Cyclic pyranopterin monophosphate synthase is an enzyme of molybdenum cofactor biosynthesis. The site considered here centres on a short helix and the loop that follows it, where nonpolar side chains lie among polar and charged ones.

Target sequence: MAGGGPERDQDHLTHLDASGSASMVDVGDKAVTRRSATVTGEVKMHADTLALILSGNAKKGDVIATARIAGIMAAKRTHELIPLCHPLLLSKISVDIEPDHALPGLKVSATATVTGQTGVEMEAMTACSVACLTIYDMAKAVDRGMEIGRIHLAEKLGGRSGHYVAGPENAPKEP

Starting antibody Fv: VH: QVQLVQSGAEVKKPGASVKVSCKASGYTNKRELIHWVRQAPGQGLEWMGYILINSPLKKYNEKFKGKATMTSDTSASTAYMELSSLRSDDTAVYYCARDRKFHIAFAYWGQGTTVTVSS VL: DIVMTQSPSTLSASVGDRVTITCKASQSIDDNVAWYQQKPGKAPKLLISDATSRESGVPSRFSGSGSGTEFTLTISSLQPDDFATYFCQQDDIHRATFGQGTKLEIK

Folding the sequences together gives this model.
């Protein structure tokens, strides 16, 4: 199932009224459902910096473990950072950080899940962004030239449009 | 209790190869950053490069590119350094070393492996 | 490339003397300096990291100082066990450059 474009055209919001529409008043399906969003991003760095981080020997401590925790904590405070976001009771937030030797650097993937009426894209975005910031802050003494980038929604489940997966042209890709 | 145990002394003829091993023990992290350091007789210390065990990441000092090849065996927590096309000036003690956790200084050293190249 | 230049190359001293070994970096390296002691036939032993931080078990007569480009190892009162060769090192993952060493000999 490809989520290339929004499927709004077939879900139009009309008062079909009475007719055989079967569809009554507007059915913007804001039902309570399980919803999740996955955001990915990356931190590009020198290979030597990546080796130091992966060894666990960086002076400021375990960079990956700290960035994961920071991202998780930040997701829960998204409404404090993004003015129009409402507080949400997240059922799960995870942050996974893996080496990418071709980049070189670290790939960050944050997934937020809720059962509710509103999506969680911004919570996942906040988690990924803060994890990346934490990686930078902890390793900047060794590598001031690190670059945070390609933070984007990679996958969304639930809600009105169902399943969304970023296409190849939407995913950040190498030059 | 980190320990680095190296393979024993080697005597080789010019043109041969030698492979030195360095086994890490007492680890709590499968990704060990192992450095190699050379010391020719009566001379100072020369950093040769590093390898991260359980990773393709490694770096060679330019002086030793083409001479040294570093590999590792993750299941044995062992780093290897192979020296090729040996010459008499490759005679040296070869150490492995690693950083202490949370510091970038060589707190742990192997006992050294003497490689002697003589005709 | 950063070059670490140690002086003197050889130092003769007596038990009880205060000695100073200097290491100069070709460009600023902040406090990224380690000091090692090596006795004949043995692997180097880490004494000082981060220019001034003494390793556990290292006697207090050993001290490090300096920042930027000039660093000093001082032994305040030499003991017989201190006659050895001493190396400084830039302790940076990107470059692990050693000084050429200072041999400390009994006078």
């Amino acid at each position: 199932m490809a989520g290339g474009g929004p499927e709004r055209d077939q879900d139009h919001l009309t008062h079909l009224d009475a007719s055989g529409s079967a569809s009554m008043v507007d059915v913007g399906d804001k039902a309570v459902t399980r919803r999740s969003a996955t955001v990915t991003g990356e931190v590009k760095m020198h290979a030597d910096t990546l080796a130091l981080i992966l060894s666990g020997n960086a002076k400021k401590g375990d960079v990956i473990a700290t960035a994961r925790i920071a991202g998780i904590m930040a997701a829960k405070r998204t409404h404090e950072l993004i003015p129009l976001c409402h507080p949400l009771l997240l059922s799960k937030i995870s942050v996974d950080i893996e080496p990418d030797h071709a980049l070189p650097g670290l790939k960050v993937s944050a997934t937020a899940t809720v059962t509710g009426q509103t999506g969680v894209e911004m919570e996942a975005m906040t988690a990924c962004s803060v994890a990346c910031l934490t990686i930078y802050d902890m390793a900047k003494a060794v590598d001031r030239g690190m670059e945070i980038g390609r933070i984007h929604l990679a996958e969304k489940l639930g809600g009105r449009s169902g399943h969304y997966v970023a296409g190849p042209e939407n995913a950040p890709k190498e030059p | 209790q980190v320990q680095l145990v190296q393979s024993g002394a080697e005597v080789k003829k010019p043109g041969a190869s030698v492979k030195v091993s360095c086994k890490a023990s007492g680890y709590t992290n499968k990704r060990e950053l192992i450095h190699w350091v050379r010391q020719a007789p009566g001379q100072g210390l020369e950093w040769m490069g590093y390898i991260l065990i359980n990773s393709p990441l490694k770096k060679y000092n330019e002086k030793f590119k083409g001479k040294a090849t570093m590999t590792s065996d993750t299941s044995a927590s062992t780093a290897y350094m192979e020296l090729s096309s040996l010459r008499s000036d490759d005679t040296a003690v070869y150490y492995c070393a690693r950083d202490r956790k949370f510091h970038i200084a060589f707190a742990y050293w192997g006992q050294g492996t003497t490689v002697t190249v003589s005709s | 490339d950063i070059v670490m230049t140690q002086s003197p190359s050889t130092l003769s001293a007596s038990v009880g003397d205060r000695v100073t070994i200097t290491c100069k970096a070709s460009q600023s390296i902040d406090d990224n300096v380690a000091w090692y002691q090596q006795k004949p036939g043995k692997a180097p032993k880490l004494l000082i990291s981060d220019a001034t931080s003494r390793e556990s078990g290292v006697p207090s007569r050993f001290s490090g100082s300096g920042s930027g480009t000039e660093f000093t190892l001082t032994i305040s009162s030499l003991q017989p066990d201190d006659f050895a060769t001493y190396f400084c090192q830039q302790d940076d993952i990107h470059r692990a450059t050693f000084g050429q060493g200072t041999k400390l000999e009994i006078k």

Antibody residues are marked heavy or light and numbered sequentially along each chain. All structures and effects on binding are predictions from modelled interfaces, not measurements. Each candidate is made from and compared with the working design, the best one up to that point.

## Candidate 1: heavy 57

In the mutant heavy Leu57 to Ile, predicted binding is greatly diminished. The leucine, in CDR-H2, rests against target Leu50, Ala51 and His101, whereas the mutant has no reliable placement on the target. Isoleucine is similarly large and nonpolar but branches nearer the backbone, so shape probably matters here. Leucine stays.

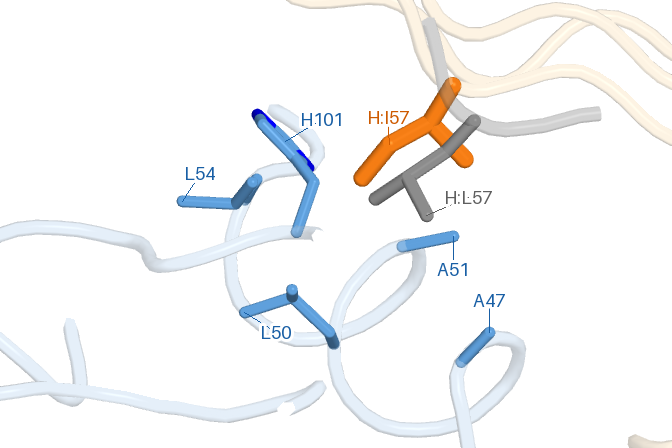
Heavy Leu57 to Ile, with the old side chain gray, the new one orange, and target Ala47, Leu50, Ala51, Leu54 and His101 blue. Throughout, dashed lines are the polar contacts of just the one model drawn; only those that persist from model to model count as bonds in the text.

## Candidate 2: heavy 56 and 103

Heavy Pro56 to Gln with heavy His103 to Thr is predicted to weaken binding sharply. The proline lies against target His101, and the histidine, in CDR-H3, shares a backbone hydrogen bond with target Asn57. No dependable model of the mutant complex emerges. Losing proline may loosen CDR-H2, but the two effects cannot be separated, and neither mutation is kept.

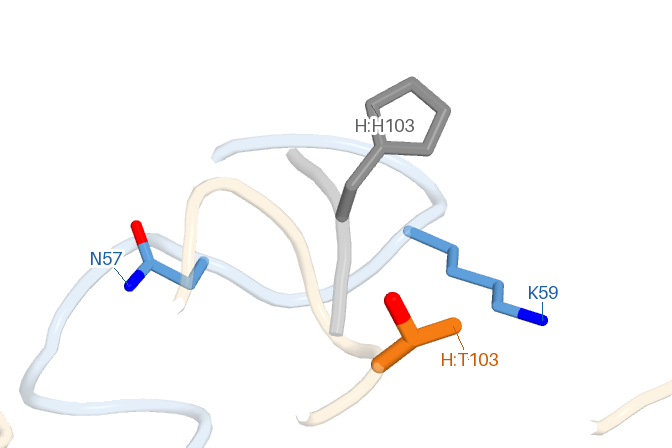
Heavy His103 to Thr, overlaid beside target Asn57 and Lys59.

## Candidate 3: heavy 31

For heavy Arg31 to Tyr, the model gives much improved binding. Both versions of this CDR-H1 residue touch target Leu54, but a flat ring plausibly covers it better than a flexible, charged chain. Hydrogen bonds to the target backbone also appear elsewhere: heavy Tyr27 to Ser55, heavy Asn29 to Leu54, and the backbone of heavy Phe102 to Gly56. This becomes the working design.

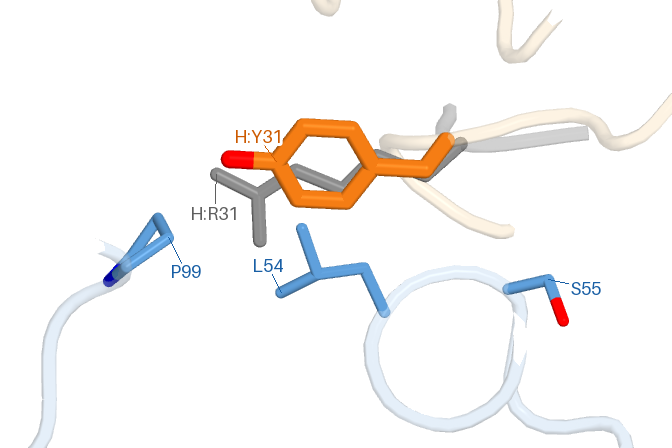
Heavy Arg31 to Tyr, with target Leu54, Ser55 and Pro99.

## Candidate 4: heavy 56 and 102

With heavy Pro56 to Gly and heavy Phe102 to Gly, computed binding is diminished. Heavy Gly102 retains the backbone bond to target Gly56 but lacks the ring that covers target Gly61 and Asp62. Heavy position 56 lets go of target His101, and heavy Leu57 loses contact with target Ala47. Lost packing and added flexibility may both contribute. The pair is set aside.

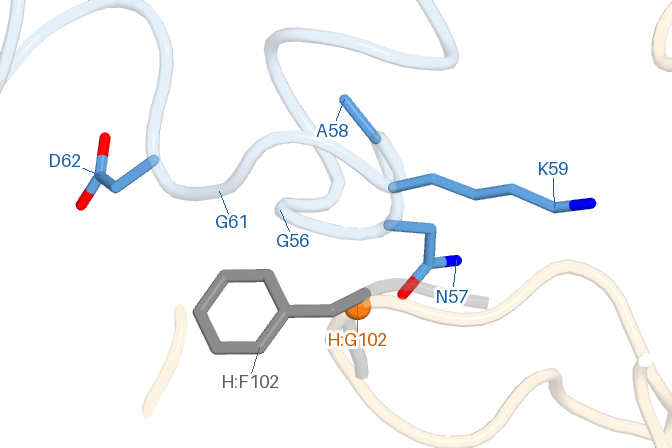
Heavy Phe102 to Gly, with target Gly56 through Lys59, Gly61 and Asp62.

## Candidate 5: heavy 31

Heavy Tyr31 to Leu is expected to weaken binding greatly. Tyrosine sits against target Leu54, while the leucine variant cannot be placed with confidence. Since tyrosine also outperforms arginine, the position seems to favor something beyond nonpolar character, perhaps the reach and flat face of a ring. Tyrosine remains.

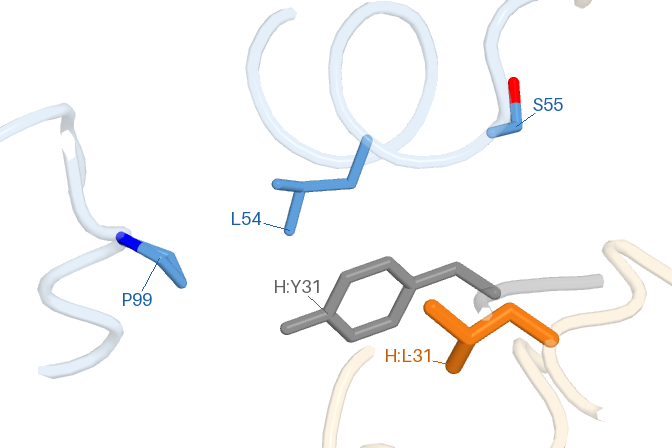
Heavy Tyr31 to Leu, overlaid beside target Leu54, Ser55 and Pro99.

## Candidate 6: heavy 31 and 52

Modelling heavy Tyr31 to Trp with heavy Leu52 to Ile gives impaired binding. Tryptophan keeps target Leu54 and also reaches target Pro99. However, heavy Leu52 spans target Ala51, Leu54 and Ser55, and isoleucine retains only Ala51. Heavy Ile104 also parts from target Lys59. Thinner coverage of the helix may outweigh the larger ring, although neither mutation is tested alone. Both are dropped.

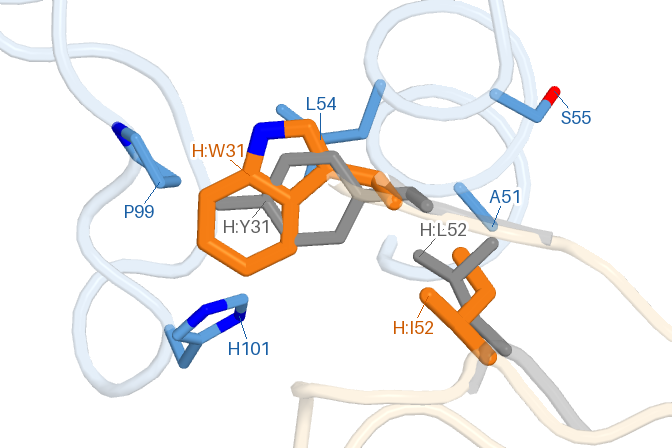
Heavy Tyr31 to Trp and heavy Leu52 to Ile, with target Ala51, Leu54, Ser55, Pro99 and His101.

## Candidate 7: heavy 33, 56 and 99

In the mutant combining heavy Leu33 to His, heavy Pro56 to His and heavy Asp99 to Gln, predicted binding falls steeply. The original residues touch target Ser55, His101 and Asn57, respectively. The replacements are all larger and may crowd the interface, but the mutant's position is too uncertain to show which matters. The working design stands.

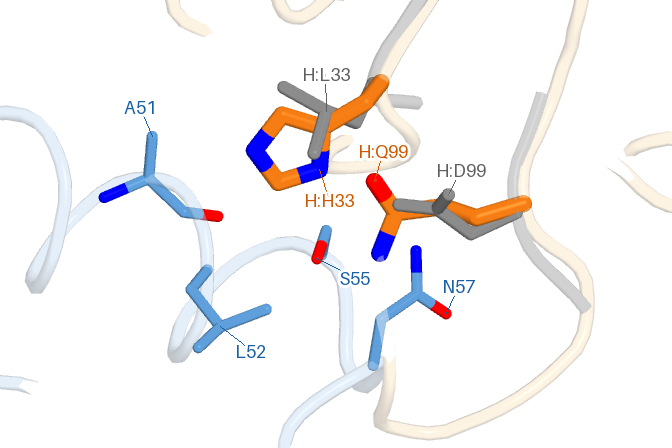
Heavy Leu33 to His and heavy Asp99 to Gln, overlaid beside target Ala51, Leu52, Ser55 and Asn57.

## Candidate 8: light 50 and 94

Light Asp50 to Leu with light His94 to Lys leaves predicted binding about the same. At light 50, a salt bridge with target Lys59 gives way to packing. Light Asp31 forms a bridge to that lysine, possibly compensating, while heavy Ile104 loses touch with it. Light Lys94 still meets target Asp48, but lacks the histidine's hydrogen bond to it and its contact with target His46. Neither mutation is adopted.

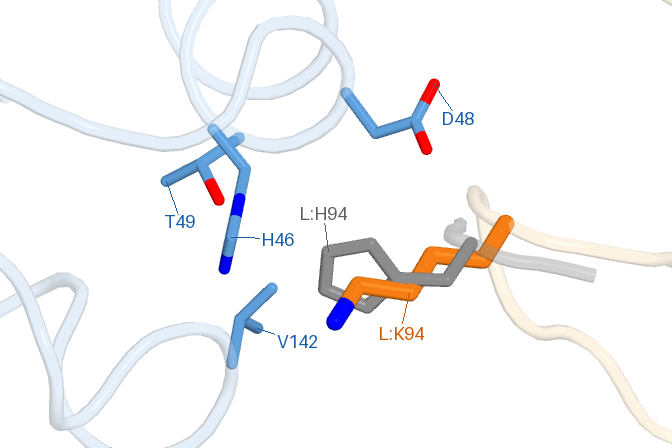
Light His94 to Lys, with target His46, Asp48, Thr49 and Val142.

## Candidate 9: heavy 27, light 54 and 94

For heavy Tyr27 to Thr, light Arg54 to Leu and light His94 to Leu, the model reports improved binding. Light 94, in CDR-L3, trades target His46 and Asp48 for Ala51 and Leu52, nonpolar partners suited to leucine. Neighbouring light Ile93 gains contact with target Thr49 and Val142. Heavy 27 gives up its bond to the backbone of target Ser55, and light 54 has no consistent contact in either form. The new packing is a plausible cause, though no mutation is isolated. All three are carried forward.

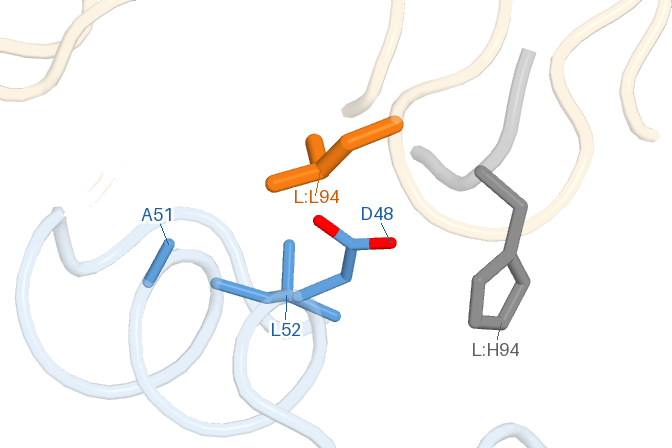
Light His94 to Leu, overlaid beside target Asp48, Ala51 and Leu52.

## Candidate 10: heavy 33

With heavy Leu33 to Ser, modelled binding is greatly diminished. Serine forms a hydrogen bond to target Asn57 in place of the leucine's packing against target Ser55. Meanwhile heavy His103 loses its backbone bond with target Asn57, heavy Tyr50 its packing against target Asp48, and light Ile93 its contact with target Thr49. The leucine's nonpolar bulk appears to support the wider interface, and it is retained.

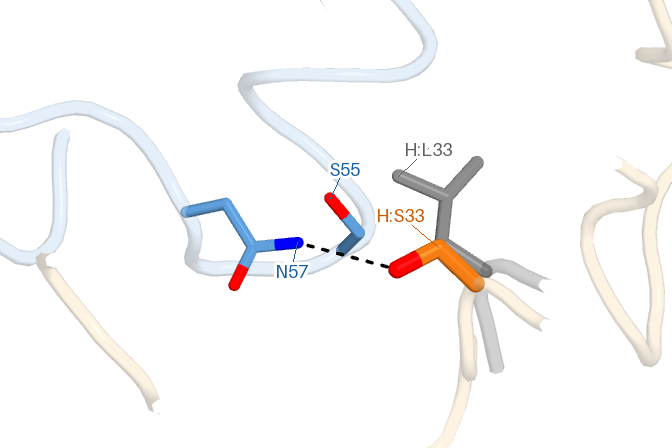
Heavy Leu33 to Ser, with target Ser55 and Asn57.

## Candidate 11: light 32

Light Asn32 to Glu is predicted to weaken binding. This CDR-L1 asparagine forms a hydrogen bond with target Lys59. Glutamate could in principle make a salt bridge there, yet it holds no lasting contact, perhaps because it is too long or is repelled by nearby light-chain aspartates. Asparagine stays.

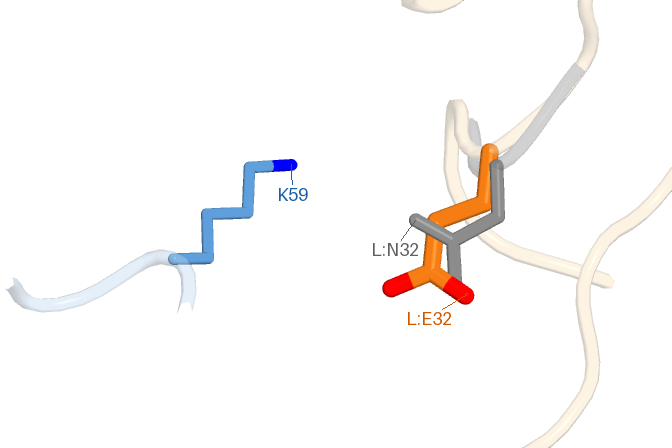
Light Asn32 to Glu, with target Lys59.

## Candidate 12: heavy 50 and 102

The computed result for heavy Tyr50 to Phe with heavy Phe102 to Ser is severely impaired binding. The tyrosine lies against target Asp48 and Ala51 and hydrogen-bonds to the aspartate. In the mutant the antibody sits differently: heavy Phe50 only grazes target Met73, and heavy Ser102 keeps none of the contacts with target Gly56, Gly61 and Asp62. Removing a hydroxyl and a ring probably releases anchors on both helix and loop. The pair is discarded.

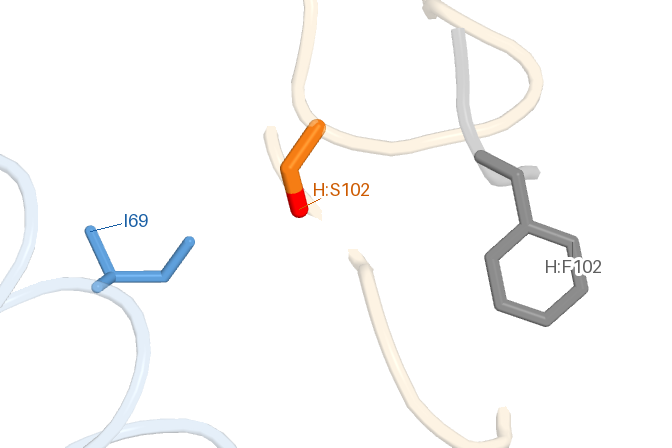
Heavy Phe102 to Ser, overlaid beside target Ile69.

## Candidate 13: heavy 102, light 32 and 50

In the mutant carrying heavy Phe102 to Asp, light Asn32 to Pro and light Asp50 to Ser, expected binding is far lower. All three positions disengage from the target loop, including the hydrogen bond and salt bridge to target Lys59. The antibody shifts, so heavy Asn29 and Leu52 lose interactions with target Ser55, and heavy Tyr50 no longer rests against target Asp48. Repulsion between the new aspartate and target Asp62 may add to the cost. None is kept.

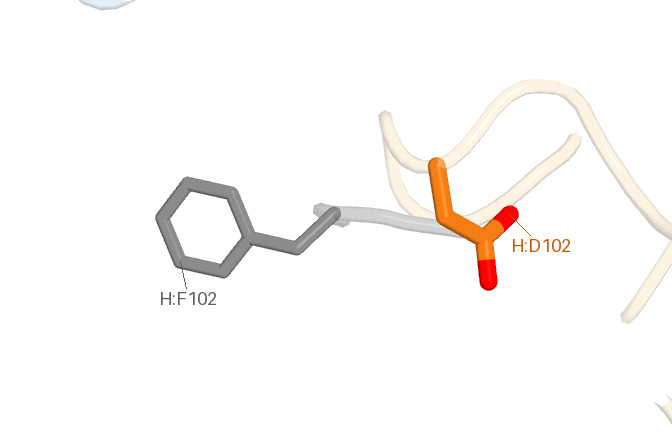
Heavy Phe102 to Asp, with the old and new side chains overlaid.

## Candidate 14: heavy 32 and 99

Heavy Glu32 to Val with heavy Asp99 to Ala is predicted to strengthen binding. Heavy 32 makes no persistent contact before or after. The aspartate touches and hydrogen-bonds to target Asn57, which alanine scarcely reaches, but the backbones of heavy Arg100 and His103 gain bonds to that asparagine. A smaller side chain may let it settle against CDR-H3, although an indirect effect of the valine cannot be excluded. Both mutations enter the working design.

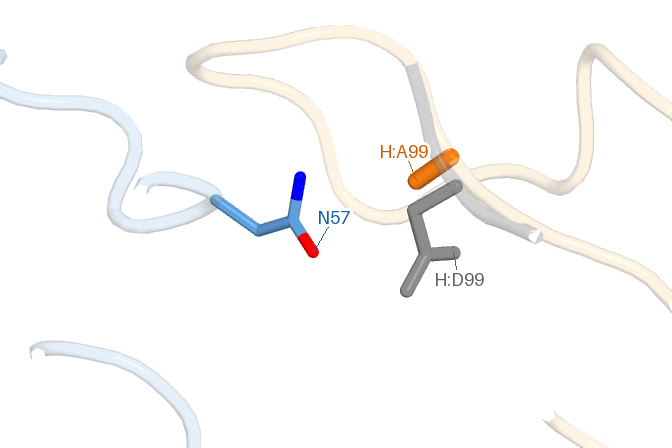
Heavy Asp99 to Ala, with target Asn57.

## Candidate 15: heavy 103

For heavy His103 to Gln, the model shows essentially unaltered binding. Both residues make the same hydrogen bonds to target Asn57 through their backbone, which probably explains why the exchange is tolerated. Histidine is retained.

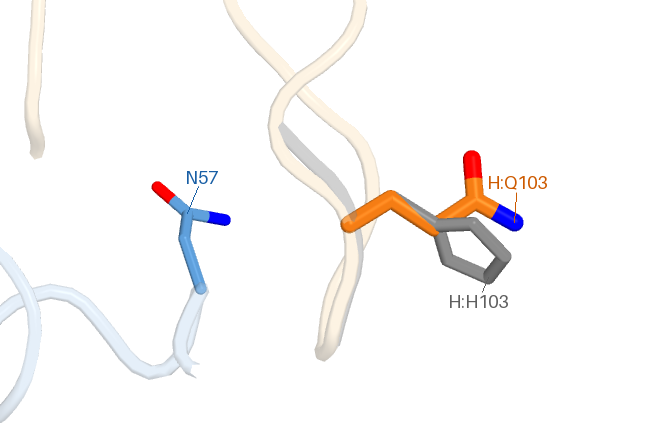
Heavy His103 to Gln, with target Asn57.

## What the predictions favor

Candidate 14 is the best design overall, with predicted binding far better than at the start. It carries heavy Tyr27 to Thr, Arg31 to Tyr, Glu32 to Val and Asp99 to Ala, together with light Arg54 to Leu and His94 to Leu.

Final sequence: VH: QVQLVQSGAEVKKPGASVKVSCKASGTTNKYVLIHWVRQAPGQGLEWMGYILINSPLKKYNEKFKGKATMTSDTSASTAYMELSSLRSDDTAVYYCARARKFHIAFAYWGQGTTVTVSS VL: DIVMTQSPSTLSASVGDRVTITCKASQSIDDNVAWYQQKPGKAPKLLISDATSLESGVPSRFSGSGSGTEFTLTISSLQPDDFATYFCQQDDILRATFGQGTKLEIK

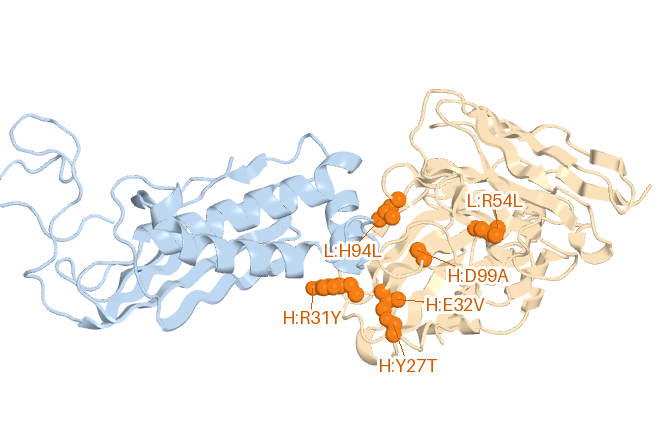
The whole final complex, with the target pale blue, the antibody pale orange, and side chains that differ from the start as orange spheres.

Along the target helix, the predictions favor closely fitted aromatic and nonpolar side chains. Single mutations support tyrosine at heavy 31 and leucine at heavy 33 and 57. Combined mutations suggest, less firmly, leucine at heavy 52 and light 94, proline at heavy 56, and tyrosine at heavy 50. That tyrosine bonds to target Asp48, which also forms a salt bridge with heavy Lys59.

Along the target loop, the favored design offers CDR-H3 backbone to Gly56 and Asn57, with a small residue at heavy 99, a ring at heavy 102, and either histidine or glutamine at heavy 103. Target Lys59 is met by light Asp31, Asp50 and the neutral Asn32.

The models argue against moving the branch point at heavy 57, stripping rings from the interface, or exchanging the packing at heavy 33 for a hydrogen bond. Even a complementary charge, as at light 32, is disfavored when it replaces a fitted neutral contact and finds no partner.